# Substitutions in an antibody Fv modelled against a DUF4242 protein

The target was a DUF4242 domain-containing protein from Halodesulfurarchaeum.

Target sequence: MVLATQHVPGELLMARIITMRYSETGRLPDATQEQLEELQANVVETVSNYDDVEFKGTFANDEGMGICEWEAPDVATVEQIYEESGAAEMAPSDEIIEVQQVLPLE

Starting Fv: VH: EVKLEESGGGLVQAGGSMKLSCVASGFKFSNYFMNWVRQSPEKGLEWVAEIESKFFNYATHYAESVKGRFSISRDDSRSTVYLQMNNLRAEDTGIYYCTRDRRQGGIRLDYWGQGTSVTVSS VL: DIVLTQSPASLAVSPGQRATISCRPSESVTDGRLSYLNWFQQKPGQPPKLLIYAASRLYSGVPARFTGSGSGTDFSLNIHPMEEDDIAMYFCQQSKGNVYTFGGGTKLEIK

Co-folded model of the target and the binder:
Amino acid sequence: MVLATQHVPGELLMARIITMRYSETGRLPDATQEQLEELQANVVETVSNYDDVEFKGTFANDEGMGICEWEAPDVATVEQIYEESGAAEMAPSDEIIEVQQVLPLE
Amino acid sequence: EVKLEESGGGLVQAGGSMKLSCVASGFKFSNYFMNWVRQSPEKGLEWVAEIESKFFNYATHYAESVKGRFSISRDDSRSTVYLQMNNLRAEDTGIYYCTRDRRQGGIRLDYWGQGTSVTVSS
Amino acid sequence: DIVLTQSPASLAVSPGQRATISCRPSESVTDGRLSYLNWFQQKPGQPPKLLIYAASRLYSGVPARFTGSGSGTDFSLNIHPMEEDDIAMYFCQQSKGNVYTFGGGTKLEIK
């Protein structure tokens, strides 16, 4: 009896990553349009150095509570982007988690 | 490698003035909030002042015990944060640390300098 | 201001055993799932060093024998197994809002 492990060659492993913003520190700051433009420019520039990352958007209510959505290999990659872009200081978040699509069903 | 080095402490008479400096290296200084925290045997660790990053227009915050007497400032081109201390009192005696505020994921005050000693004589 | 009451003021623990230090804020330092409560270690002649942030998150490079827990107004730092290198002062600190405060400290010794 022979057991073989198969890899899926050539497939880029990407996950859906969510940053969560719920605490006073982690909510989006009350930022001017100019501040948001600077933040976005820094994130876009940083992401451009990665083949396997897509920033999908930041969604927040009027209190700054919400999420950022990413496609990336893992949580650590998104954490690195936060550090490299300066987002860790400009718009710190509370948690970064990997999630899977539950709905809609395939 | 992250480094923070305070200087400018020493002996000063009550009512006098002193300016502390903290030179930073090994990180993008302009992206970080910077803080002063002091320590004495009588009061333990006591936060003194904070200055926010360039992104937040260098906003400042002070402990009530130092408001109106102390002023925090920074020079990003020199990677340096300052604490101007005026009208000093005996209660201001202690070791003054500069420390950076990481902020991401709830991290606070994740690197500290070695401190500079301030003695206010009466 | 939020007052942080640490207990005990002094603690002696045999090597290999468990040390537990308590921190009780005068009001809640928790906002949603995030607790603005940190733990610092300070050895003689050195500045404080961050061990635990957000009540239970281990700072980079800190040994896994340090664990933090709690929420609201009741927090603890646990060290297991206790090692000689862990002899130090330990401080809790809260960072809710714009005013930061520290606990009075706990001296931890080997015994």

All structures and outcomes below were computed, so the rankings reflect predictions and not measured affinities. Binder residues are marked HC (heavy chain) or LC (light chain), unmarked residues are the target's, and numbering is sequential along each chain.

(1) LC D31→T replaced a CDR-L1 aspartate that lay against target S23 and hydrogen-bonded to the backbone of E24. The variant ranked lower than the starting design, which remained the parent sequence. Threonine instead contacted Y22, through packing and a backbone hydrogen bond, while LC R33 lost its contact with Y22 and LC R57 its bond to the D94 backbone. A carboxylate is a good acceptor for backbone amides, and losing that anchor may have shifted the light chain on the target.

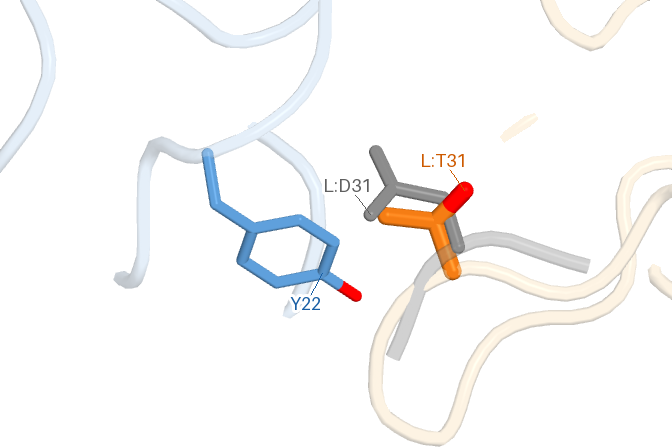
LC D31→T near target Y22, with the old binder laid onto the new pose; close-ups show the old side chain in gray, the new one in orange and target residues in blue. The close-ups each come from a single predicted structure, whose polar contacts are dashed; a bond that most other predictions lack is treated as absent in the text.

(2) HC F56→M exchanged a CDR-H2 ring that rested on target P29 and M90 for a flexible, nonpolar side chain. The calculation made little distinction between the two, and the parent sequence was kept. Methionine only grazed M90, and HC Q104 no longer packed against Y82. The ring's contacts therefore seemed to contribute little that methionine could not supply.

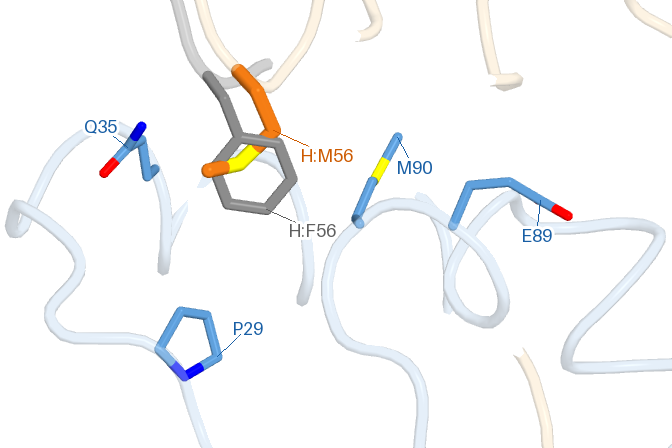
HC F56→M with target P29, Q35, E89 and M90.

(3) HC F55→N altered the neighboring phenylalanine, which formed a backbone hydrogen bond with target Q35 and packed against Q35, E38 and M90. This variant scored about level with the parent sequence and was not retained. Asparagine hydrogen-bonded to E89 and lay against E89 and M90, and HC S53 also gained a bond to E89. These polar interactions plausibly offset the lost packing on the helix bearing Q35 and E38.

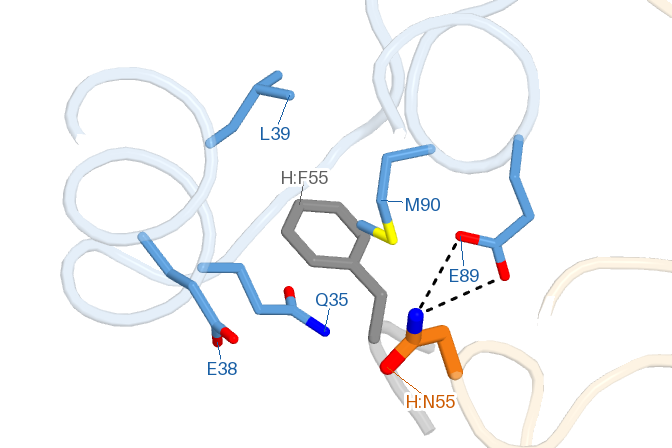
HC F55→N among target Q35, E38, E89 and M90.

(4) HC K28→T was combined with LC D31→F. The CDR-H1 lysine had no persistent target contact, whereas the aspartate engaged S23 and the E24 backbone. The pair was disfavored by the calculation and set aside. Threonine likewise found no steady partner, and phenylalanine lay against Y22 and S23 without bonding to E24. Several heavy-chain contacts also rearranged around E89. Both replacements of LC D31 thus removed the same hydrogen bond, suggesting that it mattered, although an effect of HC T28 could not be excluded.

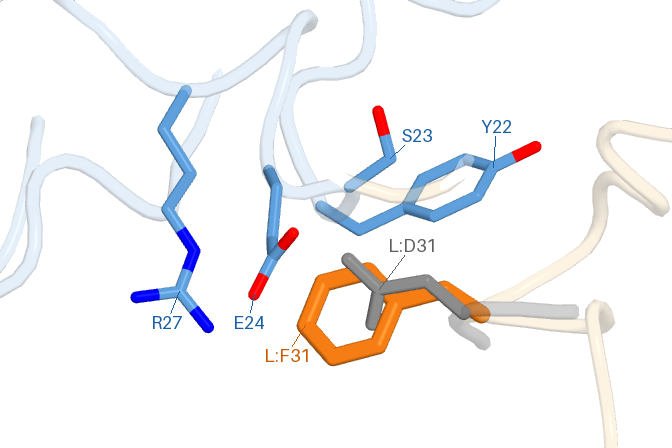
LC D31→F beside target Y22, S23, E24 and R27.

(5) HC N31→Y and LC L34→I changed a CDR-H1 asparagine that touched target E89 and a CDR-L1 leucine that touched Y22 and S23. The variant was predicted to bind more weakly, so the parent sequence stood. Tyrosine contacted G86 in place of E89, and isoleucine kept only Y22. Hydrogen bonds from HC R103 to the E89 backbone and from LC Y36 to the E24 backbone also disappeared. These scattered losses may account for the decline, which could not be assigned to either substitution.

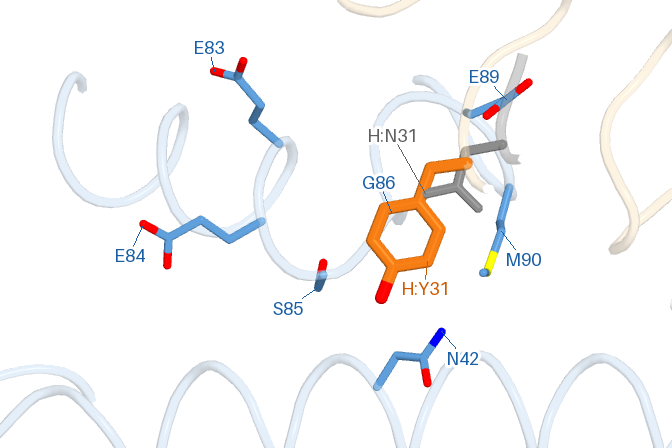
HC N31→Y with target residues including E83, G86 and E89.

(6) HC N31→R replaced the same asparagine next to target E89, and HC I107→E replaced a CDR-H3 isoleucine with no stable contact. The calculation favored this variant, and both substitutions entered the parent sequence. Arginine reached both G86 and E89, while the glutamate had no steady partner. LC Y36 gained a hydrogen bond to T25, although other interactions lapsed, including the salt bridge from LC R57 to E95. A long, positive side chain may suit the acidic stretch containing E83, E84 and E89, but neither substitution was examined alone.

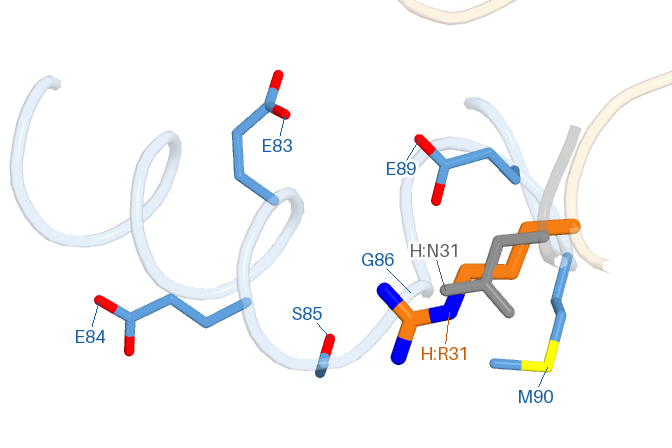
HC N31→R near target E83, E84, G86 and E89.

(7) HC F56→T and LC R57→I removed the ring resting on target P29 and M90 and a CDR-L2 arginine bonded to the D94 backbone. The variant scored far below the parent sequence and was discarded. No reliable binding geometry emerged, so its contacts could not be described. Placing short, β-branched residues at two separate parts of the interface may have removed too much support at once.

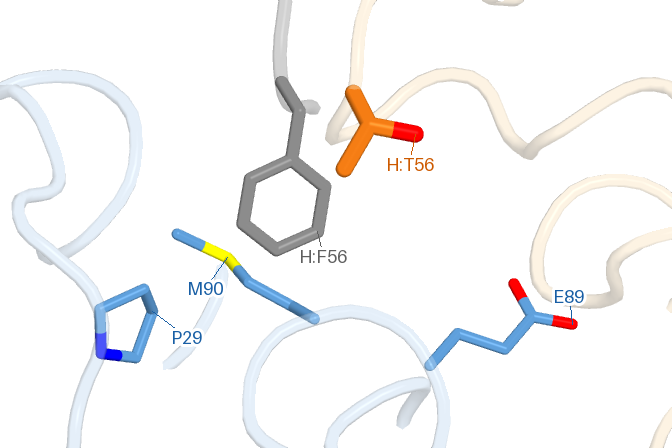
HC F56→T with target P29, E89 and M90.

(8) HC N57→H was paired with HC R103→Y. The CDR-H2 asparagine made only marginal contact with target Q35, and the CDR-H3 arginine lay against P92. Much weaker binding was predicted, and the parent sequence was unchanged. The Fv could not be placed on the target with confidence. A rigid, neutral ring may be a poor replacement for a flexible cation near this acidic surface, though the histidine could also have contributed.

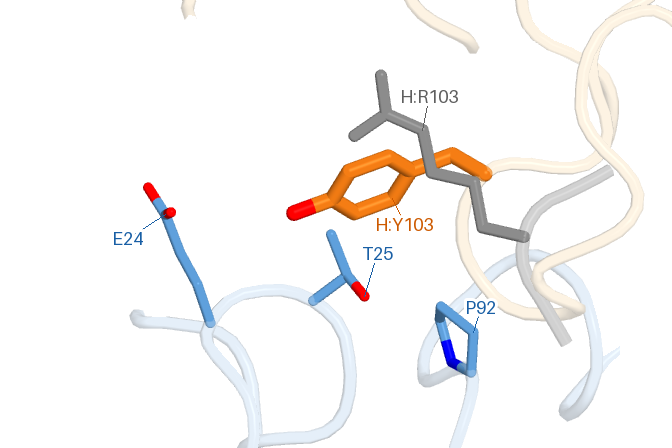
HC R103→Y near target E24, T25 and P92, with the variant laid onto the earlier design's pose.

(9) HC F55→I and HC N57→P both fell in CDR-H2. The phenylalanine had a backbone hydrogen bond to target Q35 and packed against Q35 and M90, while the asparagine just brushed Q35. This combination ranked far lower and was dropped. Its modelled complex was too uncertain to interpret. Because position 55 had tolerated asparagine, distortion of the loop by proline, by β-branched isoleucine or by both seemed likelier than a strict need for the ring.

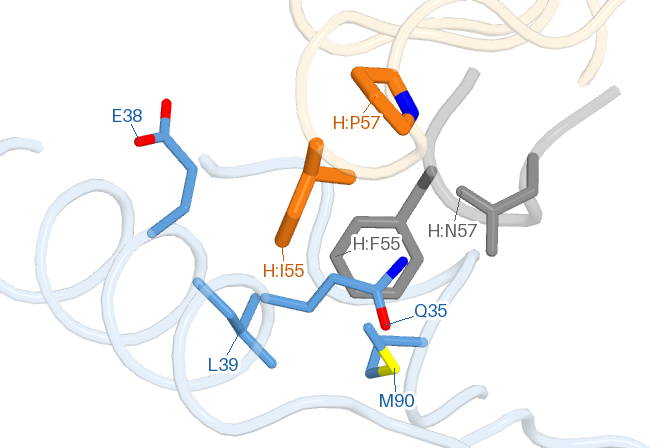
HC F55→I and HC N57→P beside target Q35, E38, L39 and M90.

(10) HC Q104→E introduced a charge at a CDR-H3 glutamine that contacted target A88 and P92 and hydrogen-bonded to the backbone and side chain of S93. The ranking was essentially unchanged, and glutamine stayed in the parent sequence. Glutamate preserved the bonds to S93 and packed against A88 and S93. Side-chain length and the ability to accept hydrogen bonds, which the two residues share, appeared to matter more here than charge.

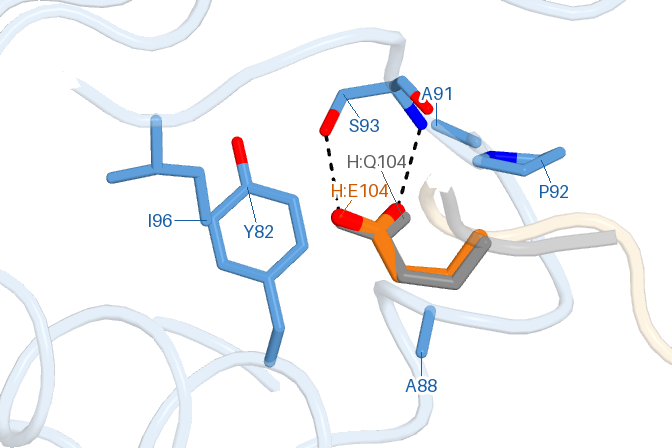
HC Q104→E among target Y82, A88, P92 and S93.

(11) HC D101→L replaced a CDR-H3 aspartate that lacked a steady target contact, and LC L34→I again replaced the leucine against Y22 and S23. The variant scored above the parent sequence, and both substitutions were carried forward. HC L101 touched E89 only lightly, and LC I34 contacted Y22 and D94. HC R103 gained packing and backbone hydrogen bonding with E89, as HC R31 lost contact with that residue. Removing a negative charge near E89 may have helped CDR-H3 settle onto the target. LC I34 had also appeared in the lower-ranked variant 5, so its own contribution remained unresolved.

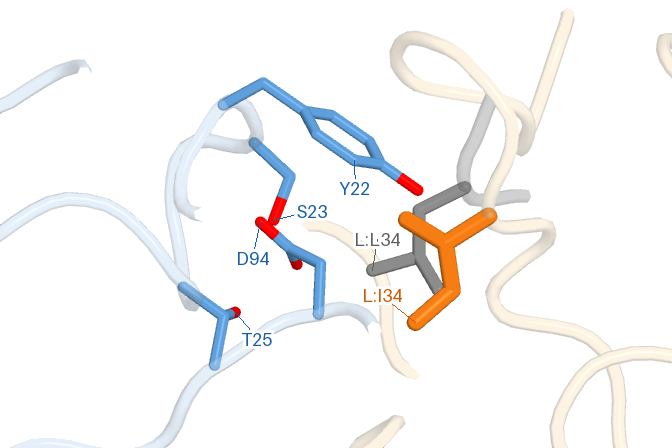
LC L34→I with target Y22, S23, T25 and D94.

(12) LC R57→F put an aromatic ring in place of the arginine bonded to the backbone of target D94. Predicted binding was about the same, and the substitution was not adopted. Phenylalanine made no lasting contact with the target. The arginine's hydrogen bond was apparently dispensable in this background, which suggests that its loss alone did not explain variant 7.

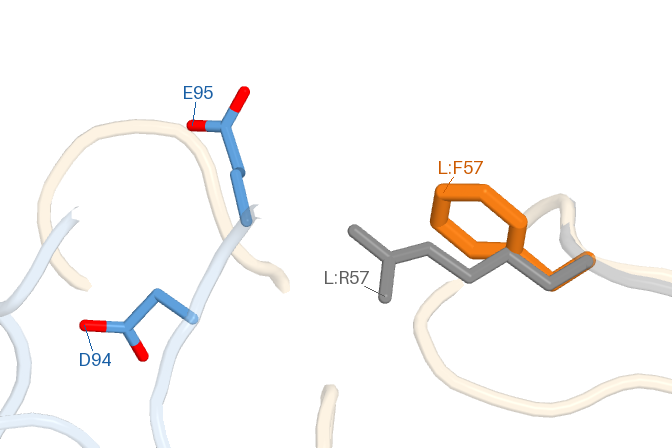
LC R57→F near target D94 and E95.

(13) HC R103→N and HC Q104→S shortened adjacent CDR-H3 residues. The arginine hydrogen-bonded with target E89 and lay against E89 and P92; the glutamine packed against Y82, A88 and S93 and bonded to S93 and the A88 backbone. The calculation strongly disfavored the pair, leaving the parent sequence in place. No dependable model of the complex was obtained. Although still polar, the shorter side chains probably lacked the reach to engage the segment from A88 to S93.

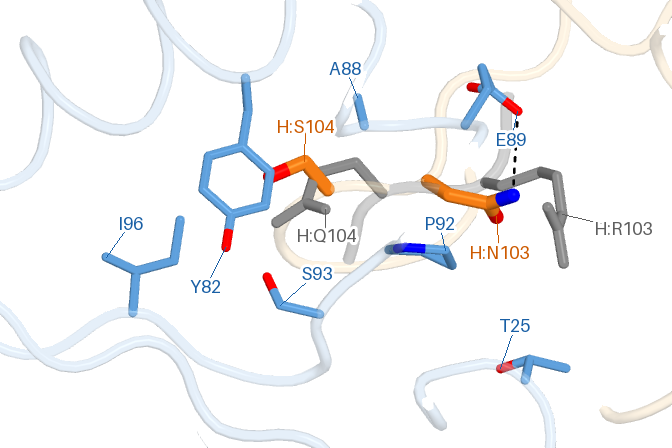
HC R103→N and HC Q104→S with target Y82, A88, E89, P92 and S93.

(14) HC F55→L was combined with HC R103→Y, changing the ring against target Q35, E38 and M90 and the arginine against E89 and P92. The result ranked far lower than the parent sequence and was not kept. Its position on the target was again uncertain. Tyrosine at HC 103 was common to this variant and variant 8, which pointed toward that substitution as the cause without isolating it.

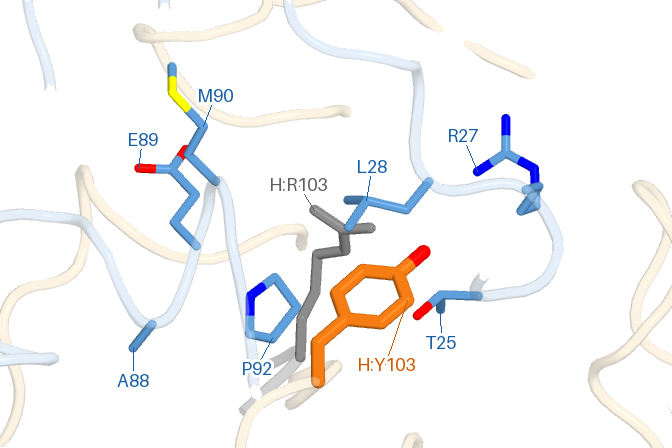
HC R103→Y among target T25, E89, M90 and P92.

(15) LC R33→S replaced a CDR-L1 arginine that packed against target Y22 and formed a salt bridge with E95, while LC I34→L reverted the isoleucine touching Y22 and D94. The variant was neither favored nor disfavored, so LC R33 and LC I34 were retained. Serine hydrogen-bonded to Y22, and leucine resumed its contacts with Y22 and S23. The salt bridge may have been worth little, as is common for solvent-exposed charge pairs, or the new contacts may have compensated for it.

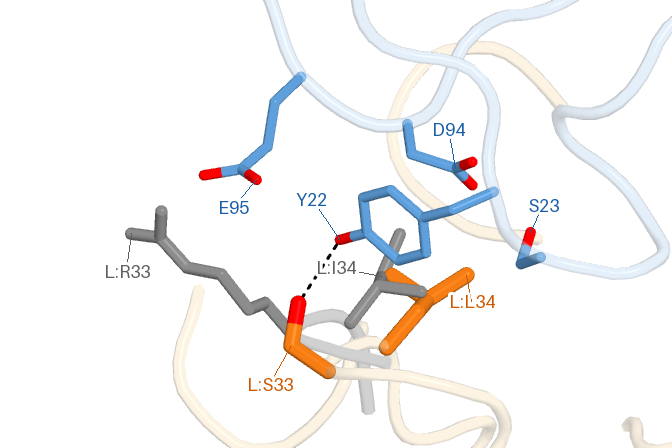
LC R33→S and LC I34→L beside target Y22, S23, D94 and E95.

(16) HC R103→N and HC G105→I altered the arginine engaging target E89 and P92 and a glycine whose backbone bonded to that of S93. This variant scored far below the parent sequence and was set aside. Asparagine kept only the P92 contact, whereas isoleucine preserved the S93 bond and added packing against D94 and E95. HC F55 lost its bond to Q35, and HC F56 its contact with M90. Every variant lacking HC R103 had fallen steeply, so losing the arginine was a likely cause, although strain from replacing glycine was also possible.

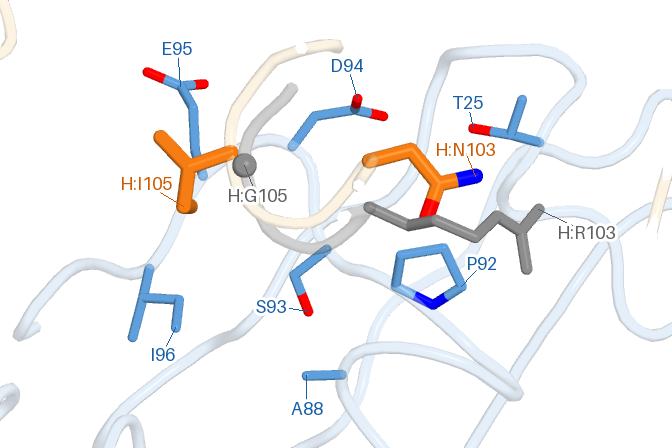
HC R103→N and HC G105→I with target P92, S93, D94 and E95.

(17) LC Y36→G removed a CDR-L1 side chain that hydrogen-bonded to target S23 and T25 and packed against T25. The variant was predicted to bind more tightly and became the parent sequence. Glycine had no steady target contact, so its own interactions did not explain the gain. In this model HC E107 lay against T25 and hydrogen-bonded to it. The tyrosine may therefore have been redundant, or may have crowded CDR-H3 near T25.

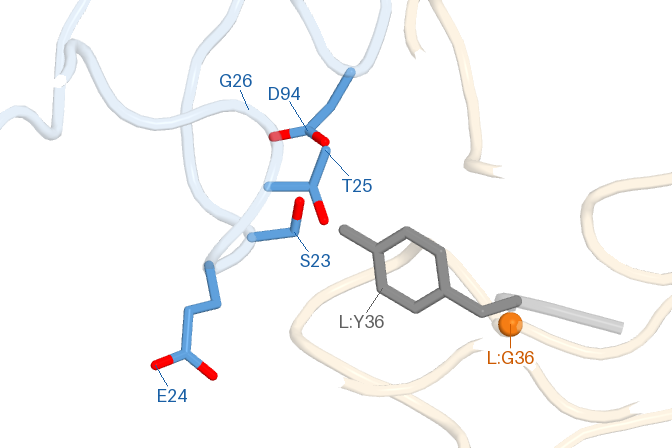
LC Y36→G near target S23, E24 and T25.

Variant 17 was the best design overall, ranking far higher than the starting Fv with a confidently predicted interface. It carried HC N31→R, HC D101→L, HC I107→E, LC L34→I and LC Y36→G.

Final Fv: VH: EVKLEESGGGLVQAGGSMKLSCVASGFKFSRYFMNWVRQSPEKGLEWVAEIESKFFNYATHYAESVKGRFSISRDDSRSTVYLQMNNLRAEDTGIYYCTRLRRQGGERLDYWGQGTSVTVSS VL: DIVLTQSPASLAVSPGQRATISCRPSESVTDGRISGLNWFQQKPGQPPKLLIYAASRLYSGVPARFTGSGSGTDFSLNIHPMEEDDIAMYFCQQSKGNVYTFGGGTKLEIK

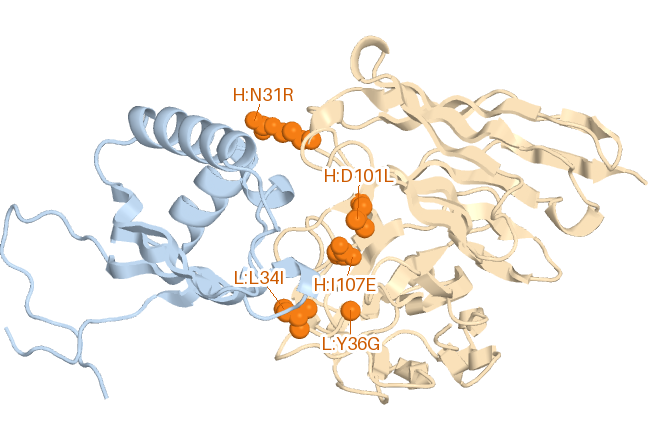
The final complex, with the target in pale blue, the binder in pale orange and side chains that differ from the start as orange spheres.

The predictions favored an interface centered on CDR-H3 and the target segment from Y82 to S93. HC R102 formed salt bridges with E83 and E89, although it was never varied, and HC R103 engaged E89 and P92. HC 104 accepted glutamine or glutamate, both long enough to hydrogen-bond with S93, and HC G105 paired with the S93 backbone. Around this core, the preferred design had arginine at HC 31, leucine at HC 101 and a glutamate at HC 107 that bonded to T25, each introduced alongside another substitution.

In the light chain, the calculation preferred aspartate at LC 31 for the E24 backbone and glycine over tyrosine at LC 36, the only gain traced to a single substitution. Either leucine or isoleucine at LC 34 packed against Y22. The arginines at LC 33 and LC 57, and the phenylalanines at HC 55 and HC 56 near M90, each tolerated a replacement without improvement. The predictions argued most strongly against combinations that removed HC R103 or placed β-branched residues or proline at HC 55 to 57.